# Shaping a minibinder against a BolA-like protein

The target is a eukaryotic BolA-like protein: MGVVEAAVRAKLTAAFAPEHLEVINESSNHCVPKGSETHFKVVVVSHQFAGLPPLERHRQVNAVLADELEGSAGPPVHALSIVAKTPEQWAKSNAVSPSPPCMGRTATVNR

The starting design is a 93-residue minibinder: DDEYFNEMVDYLSKQPKDVQMNTLINIASSMVEDLKSDREWRRFRRLINRVARRLLKSYSRRDRRRIKRRMRRKMRRLRRQHRRQMRELRRQQ

The two are predicted to dock like this:
Amino acid sequence: MGVVEAAVRAKLTAAFAPEHLEVINESSNHCVPKGSETHFKVVVVSHQFAGLPPLERHRQVNAVLADELEGSAGPPVHALSIVAKTPEQWAKSNAVSPSPPCMGRTATVNR
Amino acid sequence: DDEYFNEMVDYLSKQPKDVQMNTLINIASSMVEDLKSDREWRRFRRLINRVARRLLKSYSRRDRRRIKRRMRRKMRRLRRQHRRQMRELRRQQ
Repeated sequence: MGVVEAAVRAKLTAAFAPEHLEVINESSNHCVPKGSETHFKVVVVSHQFAGLPPLERHRQVNAVLADELEGSAGPPVHALSIVAKTPEQWAKSNAVSPSPPCMGRTATVNR
Repeated sequence: DDEYFNEMVDYLSKQPKDVQMNTLINIASSMVEDLKSDREWRRFRRLINRVARRLLKSYSRRDRRRIKRRMRRKMRRLRRQHRRQMRELRRQQ
């Protein structure tokens, strides 16, 4: 686990107390040096998002990770992909259909 | 409306260009889950398309064409999700 990935995981855990958290280094999908920590996807499932419009959820995640996006302690995270859901929304997504394109593009295709 | 459109454009235009479209789609995917009628879908589609058009003004002609194709594919997927949600709502009545 890289230093940036660990920091992102710790900060999101502290800020949102998530029921489910994924922190995925997606840098290898881009033309960047091996071992880079420049592109992340985060899935944050938290009761704290209840009643918040999706845009506000994104703003909150960006604010929590401001140091990493700005590069205050090292190379900046260039790109952050955010999935921010309530536990109720997350449960509904998992119960209904296959995952978004990421699963269909990078995992075993279920056609 | 114009207020939420402005908020979305302000937020997204500050992101790196290679993130803007992915971020818009993630926001759109979350919004689709809460739509309860075809009227709401049409308003949502107009909003997302309007935001995309505003952001694309800063892109090259080649990039705009590529992004529009990708956006059309994503919107078709979201439309199918919306139609499934509407069928389920009707069955529960």

The binder's first two helices meet a target helix bearing Pro54, Leu55, His58 and Asn62. Its second helix and the preceding loop also lie along the target's His78 and the strand from Ala79 to Lys85.

All structures and binding outcomes here are computed, not measured. Each mutant is built on the best design so far, called the reference, and compared with it. Residues belong to the binder unless identified as the target's.

## Helices 2 and 4 and their surroundings

Here is what tyrosine in place of Ser30 does: it lowers predicted affinity. The serine, on helix 2, rests against target Pro54. Tyrosine keeps that contact and adds hydrogen bonds to target His58 and the backbone of target Ile82, Val83 and Ala84. These added contacts do not explain the loss, though the ring may be too bulky here.

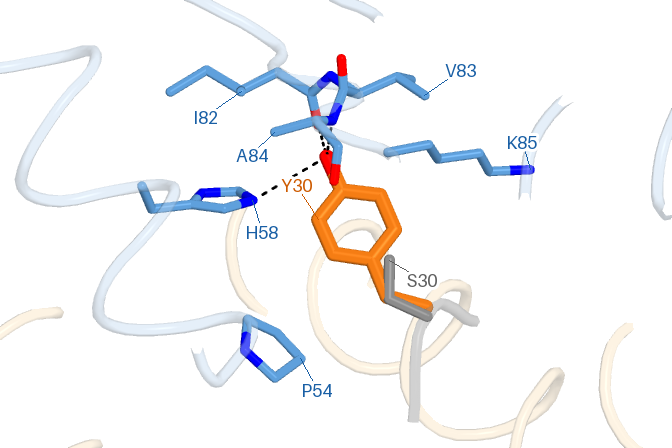
Tyrosine (orange) in place of Ser30 (gray), with target residues in blue, including Pro54, His58 and Val83. The close-ups each come from a single predicted structure, whose polar contacts are dashed; only those that persist from model to model count as bonds in the text.

Three replacements are made together: serine in place of Glu7, valine in place of Ser30 and tryptophan in place of Arg70. Predicted binding improves, and this mutant becomes the reference. Position 7, on helix 1, only grazes target Leu55 and Arg59 with either residue. Val30 adds target Lys85 to the contact with target Pro54. On helix 4, where arginine has no stable partner, Trp70 lies against the target's tail, Thr108 to Arg111. The binder also shifts, and Glu33 loses its hydrogen bond to target Ser93. No single replacement can take the credit.

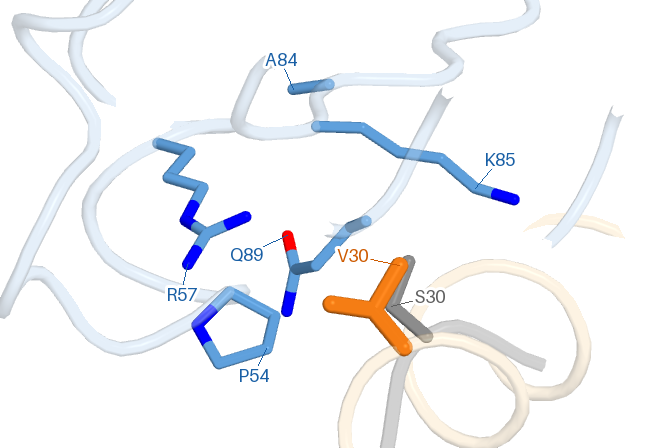
Valine in place of Ser30, with target Pro54, Arg57 and Lys85.

Computed against the reference, arginine in place of Trp70 leaves binding about level. The tail contacts vanish, while Ser7 and Asp10 gain polar contacts with target Arg59 and Glu33 regains target Ser93. This suggests that the preceding gain owes more to Ser7 or Val30 than to the tail. The reference keeps Trp70.

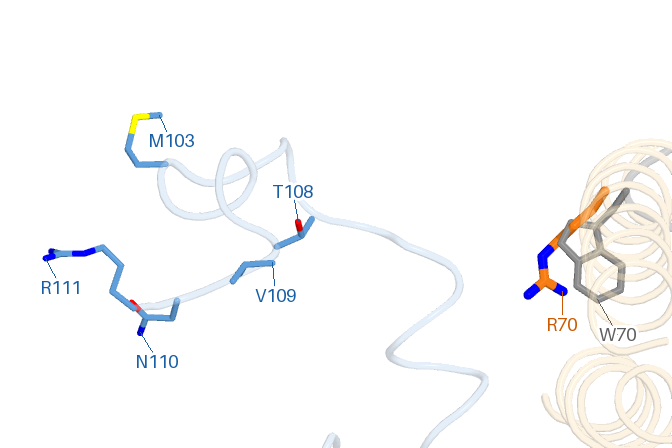
Arginine in place of Trp70, with target Met103 and Thr108 to Arg111.

For tyrosine in place of Gln15, the prediction is a loss of affinity. The glutamine, in the loop before helix 2, only brushes target Asn62, whereas tyrosine forms a hydrogen bond to it. The binder shifts as well, so accommodating the ring may cost more than the bond returns.

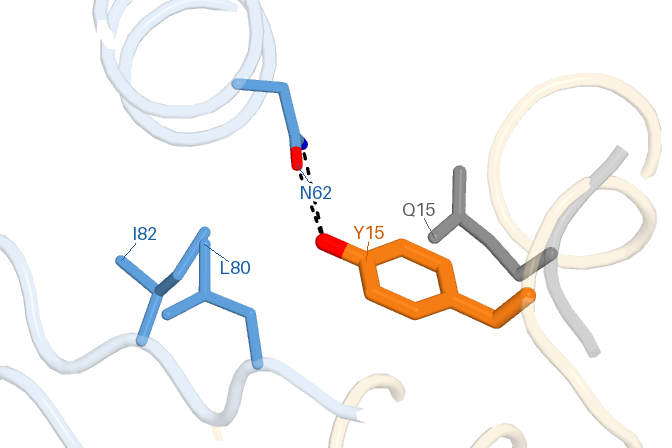
Tyrosine in place of Gln15, with target Asn62, Leu80 and Ile82.

With asparagine in place of Thr23, the binder's modelled hold is far stronger, and this mutant becomes the reference. Threonine, on helix 2, scarcely reaches target His58. Asparagine packs against it and hydrogen-bonds to the backbone of target Leu80 and Ile82. An amide both donates and accepts hydrogen bonds, which probably suits the exposed edge of a strand. Nearby, Tyr11 trades packing against target Arg59 for a bond to target His58, and Ile27 reaches target Pro54.

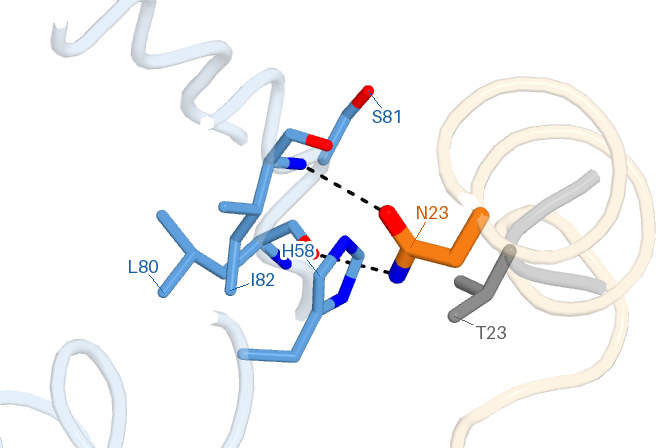
Asparagine in place of Thr23, with target His58, Leu80, Ser81 and Ile82.

The predicted outcome of glutamate in place of Lys74 is a gain in binding, and the replacement joins the reference. Lysine, on helix 4, has no lasting contact, while glutamate accepts a hydrogen bond from target Ser97. The binder resettles: Lys17 meets target Met103, Val19 meets target Leu80 and Asn22 bonds to target Ser99, while Met31 leaves target Pro54. The benefit may come from this wider rearrangement as well as from the new bond.

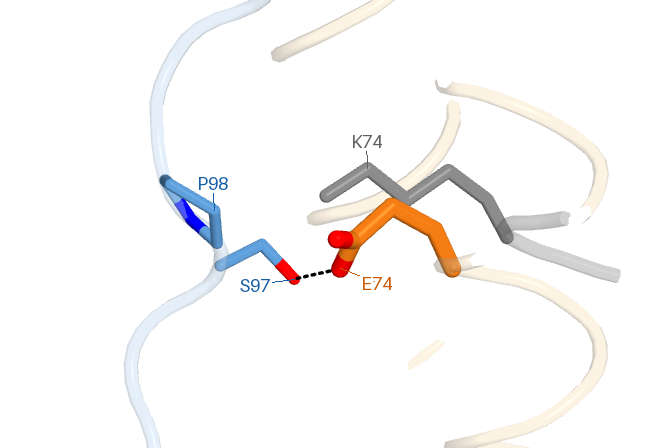
Glutamate in place of Lys74, with target Ser97 and Pro98.

## Facing the target's helix and strand

Here is what phenylalanine in place of Tyr4 does: it leaves predicted affinity about the same. Tyrosine, on helix 1, leans on target Leu55, but phenylalanine makes no consistent contact, and Lys17 loses target Met103. Neither contact appears essential.

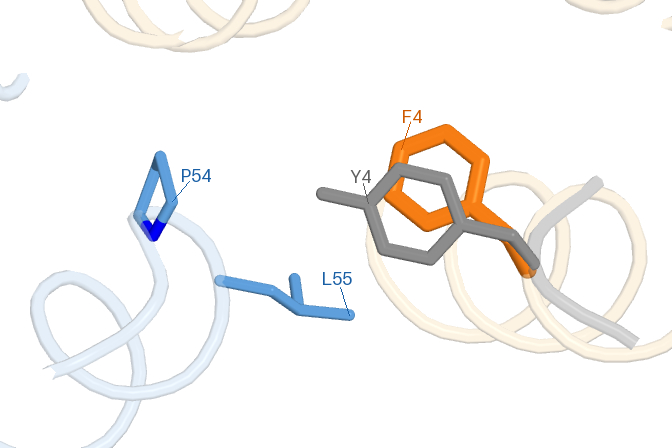
Phenylalanine in place of Tyr4, with target Pro54 and Leu55.

A replacement is made on helix 2: aspartate in place of Asn22. Computed binding is essentially unchanged. Both residues bond to target Ser81 and Ser99 and touch target Pro100. Aspartate adds a salt bridge to target Lys41 but sits near the negative charge of target Glu26, so attraction and repulsion may cancel.

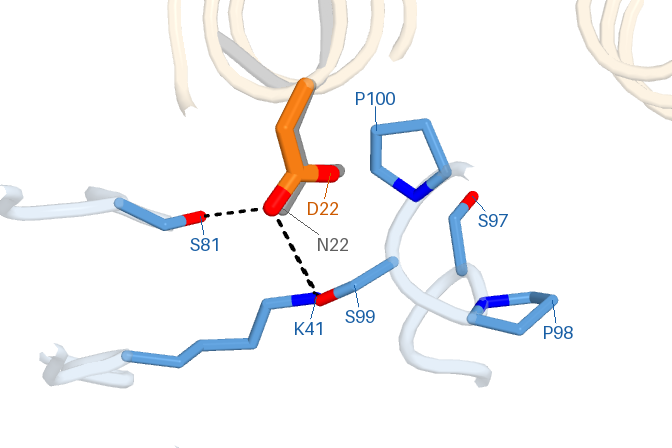
Aspartate in place of Asn22, with target Lys41, Ser81, Ser99 and Pro100.

Computed against the reference, leucine in place of Ile27 is neutral for binding. This helix 2 position keeps its contacts with target Pro54 and His58 and adds target Leu55. The patch seems to accept either shape of aliphatic side chain.

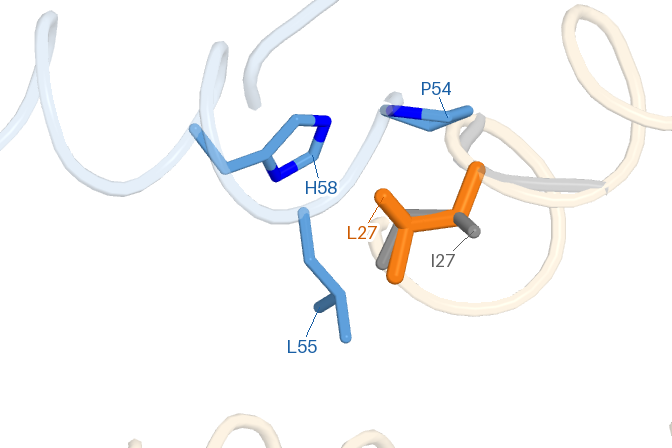
Leucine in place of Ile27, with target Pro54, Leu55 and His58.

For aspartate in place of Tyr11, the prediction is no real change in affinity. Tyrosine, on helix 1, covers target Leu55 and His58 and hydrogen-bonds to target His58 and Asn62. Of these partners aspartate keeps only target Leu55, and Lys17 parts from target Met103. A new salt bridge from Asp11 to target Arg59 may compensate.

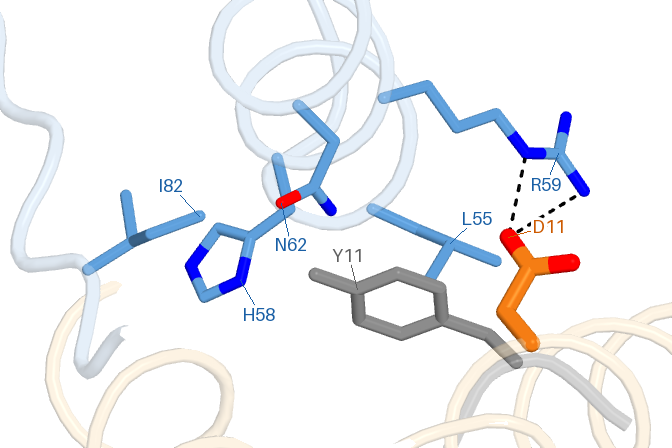
Aspartate in place of Tyr11, with target Leu55, His58, Arg59 and Asn62.

With tryptophan in place of Ile27, the modelled hold is weaker. Tryptophan retains target Pro54 but loses target His58. Farther away, Lys17 loses target Met103, and Arg66 loses its bond to the backbone of target Cys102. The large, rigid ring probably fits poorly where a smaller aliphatic group sits comfortably.

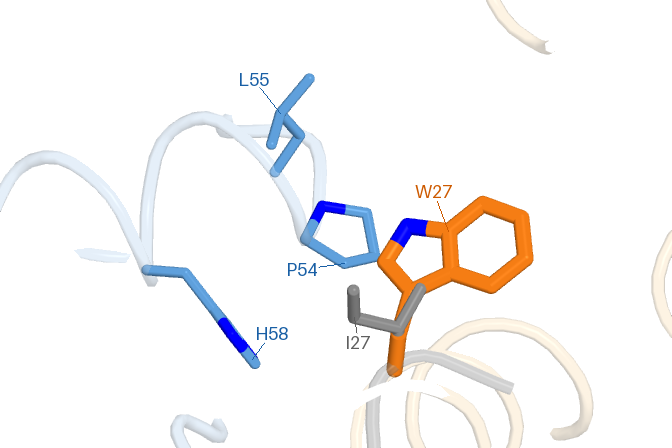
Tryptophan in place of Ile27, with target Pro54, Leu55 and His58.

The predicted outcome of leucine in place of Met8, glutamate in place of Ile25 and glutamine in place of Asn26 is a loss of binding. Position 8 skims target Leu55 either way, and position 25 gives up a faint contact with target Ser97. Gln26 still packs against target Ile82 and Val83, but lacks asparagine's hydrogen bonds to target Ser81 and the backbone of target Ile82. Asp18, Arg66 and Ile67 also lose contacts with target His78, Cys102 and Pro100, respectively. Glutamine's extra carbon may misplace the amide, although its effect is not isolated.

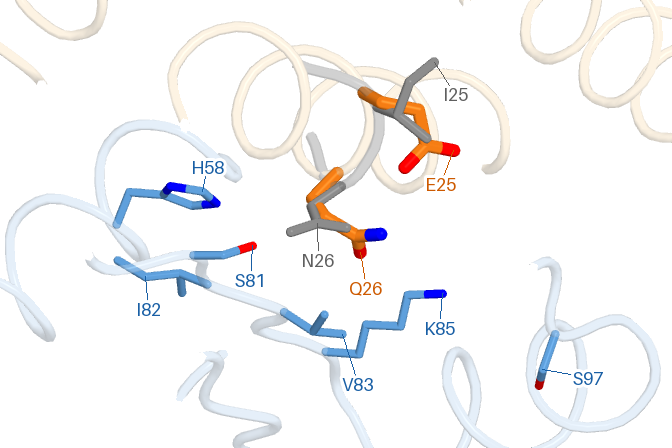
Glutamine in place of Asn26 and glutamate in place of Ile25, with target Ser81, Ile82, Val83 and Ser97.

## The middle of helix 2 and the wider interface

Here is what methionine in place of Val30 does: it lowers predicted affinity. Both touch target Pro54, but methionine exchanges target Lys85 for target Arg57. Together with the tyrosine result, this suggests that the space between the target's helix and strand prefers a compact residue.

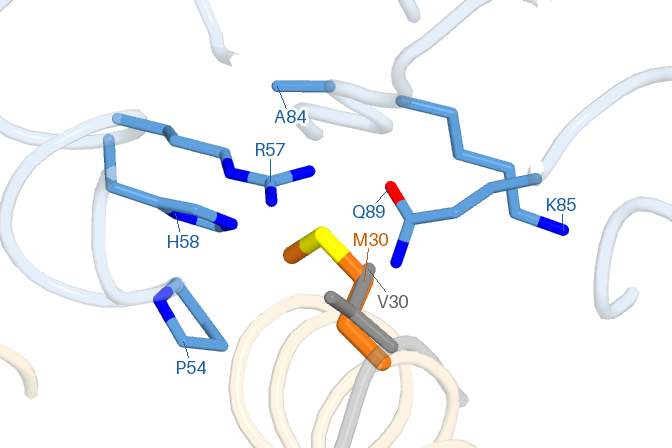
Methionine in place of Val30, with target Pro54, Arg57 and Lys85.

A replacement is made next door: methionine in place of Ser29. Computed binding stays about the same. Serine has no regular partner, and methionine merely grazes target Lys85 and Ala95 to Ser97, probably burying too little surface to matter.

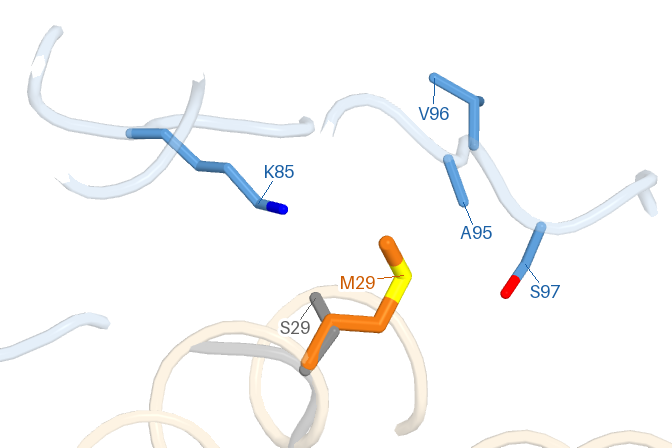
Methionine in place of Ser29, with target Lys85, Ala95, Val96 and Ser97.

Computed against the reference, a mutant with proline in place of Lys17, leucine in place of Ile27 and glutamate in place of Asp63 binds about equally well. In the loop, proline loosens the contact with target Met103 and just reaches target Thr106. Leu27 again adds target Leu55, and either acid at position 63, on helix 4, rests against target Met103.

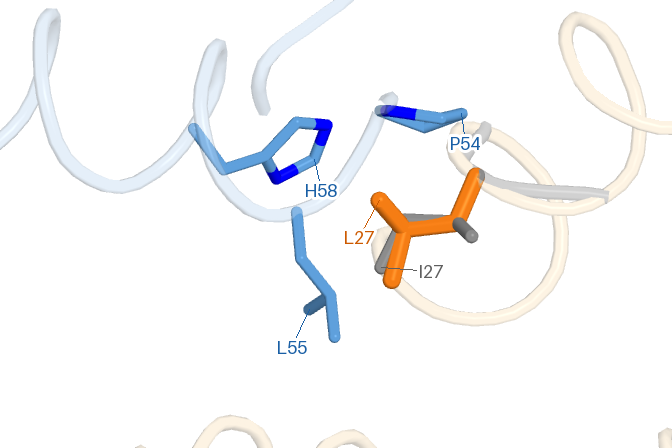
Leucine in place of Ile27, with target Pro54, Leu55 and His58.

For phenylalanine in place of Tyr11, glycine in place of Val30 and arginine in place of Trp70, the prediction is a large loss of affinity. Phe11 lies along the target helix without tyrosine's hydrogen bonds. Gly30 gives up valine's packing against target Pro54 and Lys85, and glycine tends to destabilize helices. Trp70 in this reference covers target Ser99 to Pro101 and bonds to the backbone of target Pro98, all of which arginine forfeits. Lys17 and Val19 lose contacts too, though Met31 regains target Pro54. The blame cannot be divided, and the earlier tolerance of Arg70 comes from a different pose, so it may not apply here.

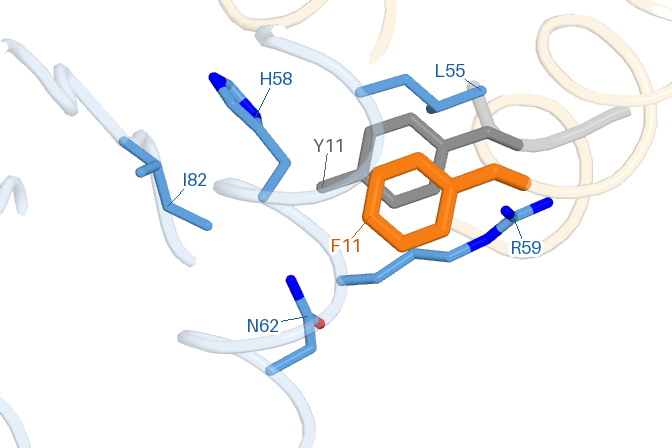
Phenylalanine in place of Tyr11, with target Leu55, His58, Arg59 and Asn62.

With valine in place of Ile27, the modelled hold is about unchanged. Like leucine, valine keeps target Pro54 and His58 and adds target Leu55, while Lys17 slips off target Met103. A slightly smaller aliphatic group seems sufficient.

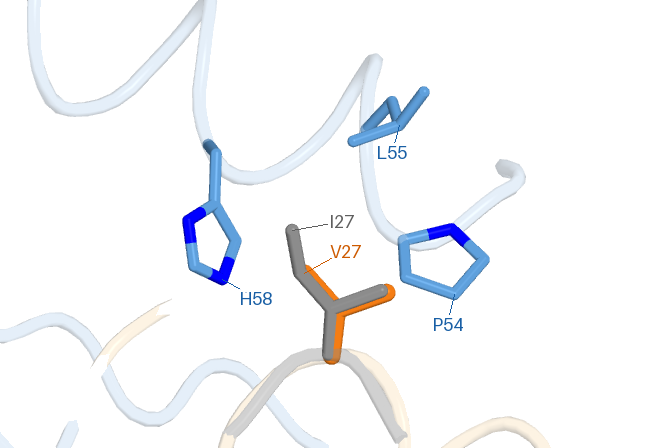
Valine in place of Ile27, with target Pro54, Leu55 and His58.

## The interface as a whole

The best design carries Ser7, Asn23, Val30, Trp70 and Glu74. Its interface is modelled with confidence, and it is predicted to bind far better than the starting design.

Its sequence is: DDEYFNSMVDYLSKQPKDVQMNNLINIASVMVEDLKSDREWRRFRRLINRVARRLLKSYSRRDRRRIKRWMRREMRRLRRQHRRQMRELRRQQ

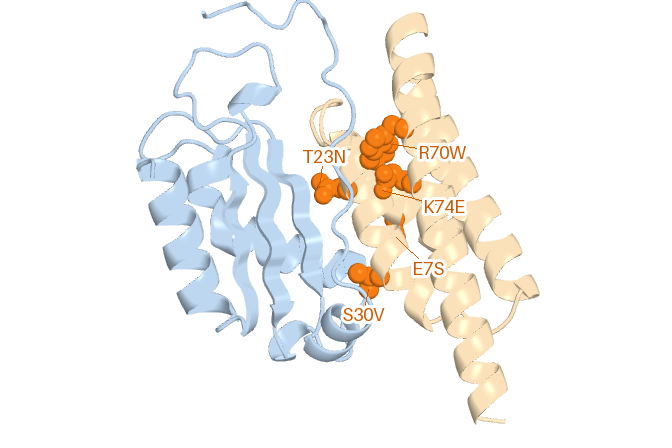
The whole final complex, with the target in pale blue, the binder in pale orange and side chains that differ from the start as orange spheres.

The predictions favor short amides on helix 2 that pair with the backbone of the target's strand. Asn23 has the clearest support, and Asn26 appears to play a similar part, though it is varied only alongside other replacements. Beside target Pro54, they favor a compact residue such as valine at position 30, and isoleucine, leucine or valine at position 27. On helix 4, they favor glutamate at position 74 as a partner for target Ser97. Trp70 covers the target's adjoining proline-rich loop, but its own contribution is uncertain.

Positions 4, 11, 22 and 29 tolerate the single replacements tried. The predictions argue against bulky or long side chains at position 30, tryptophan at 27 and tyrosine at 15, and against stripping contacts from positions 11, 30 and 70 together.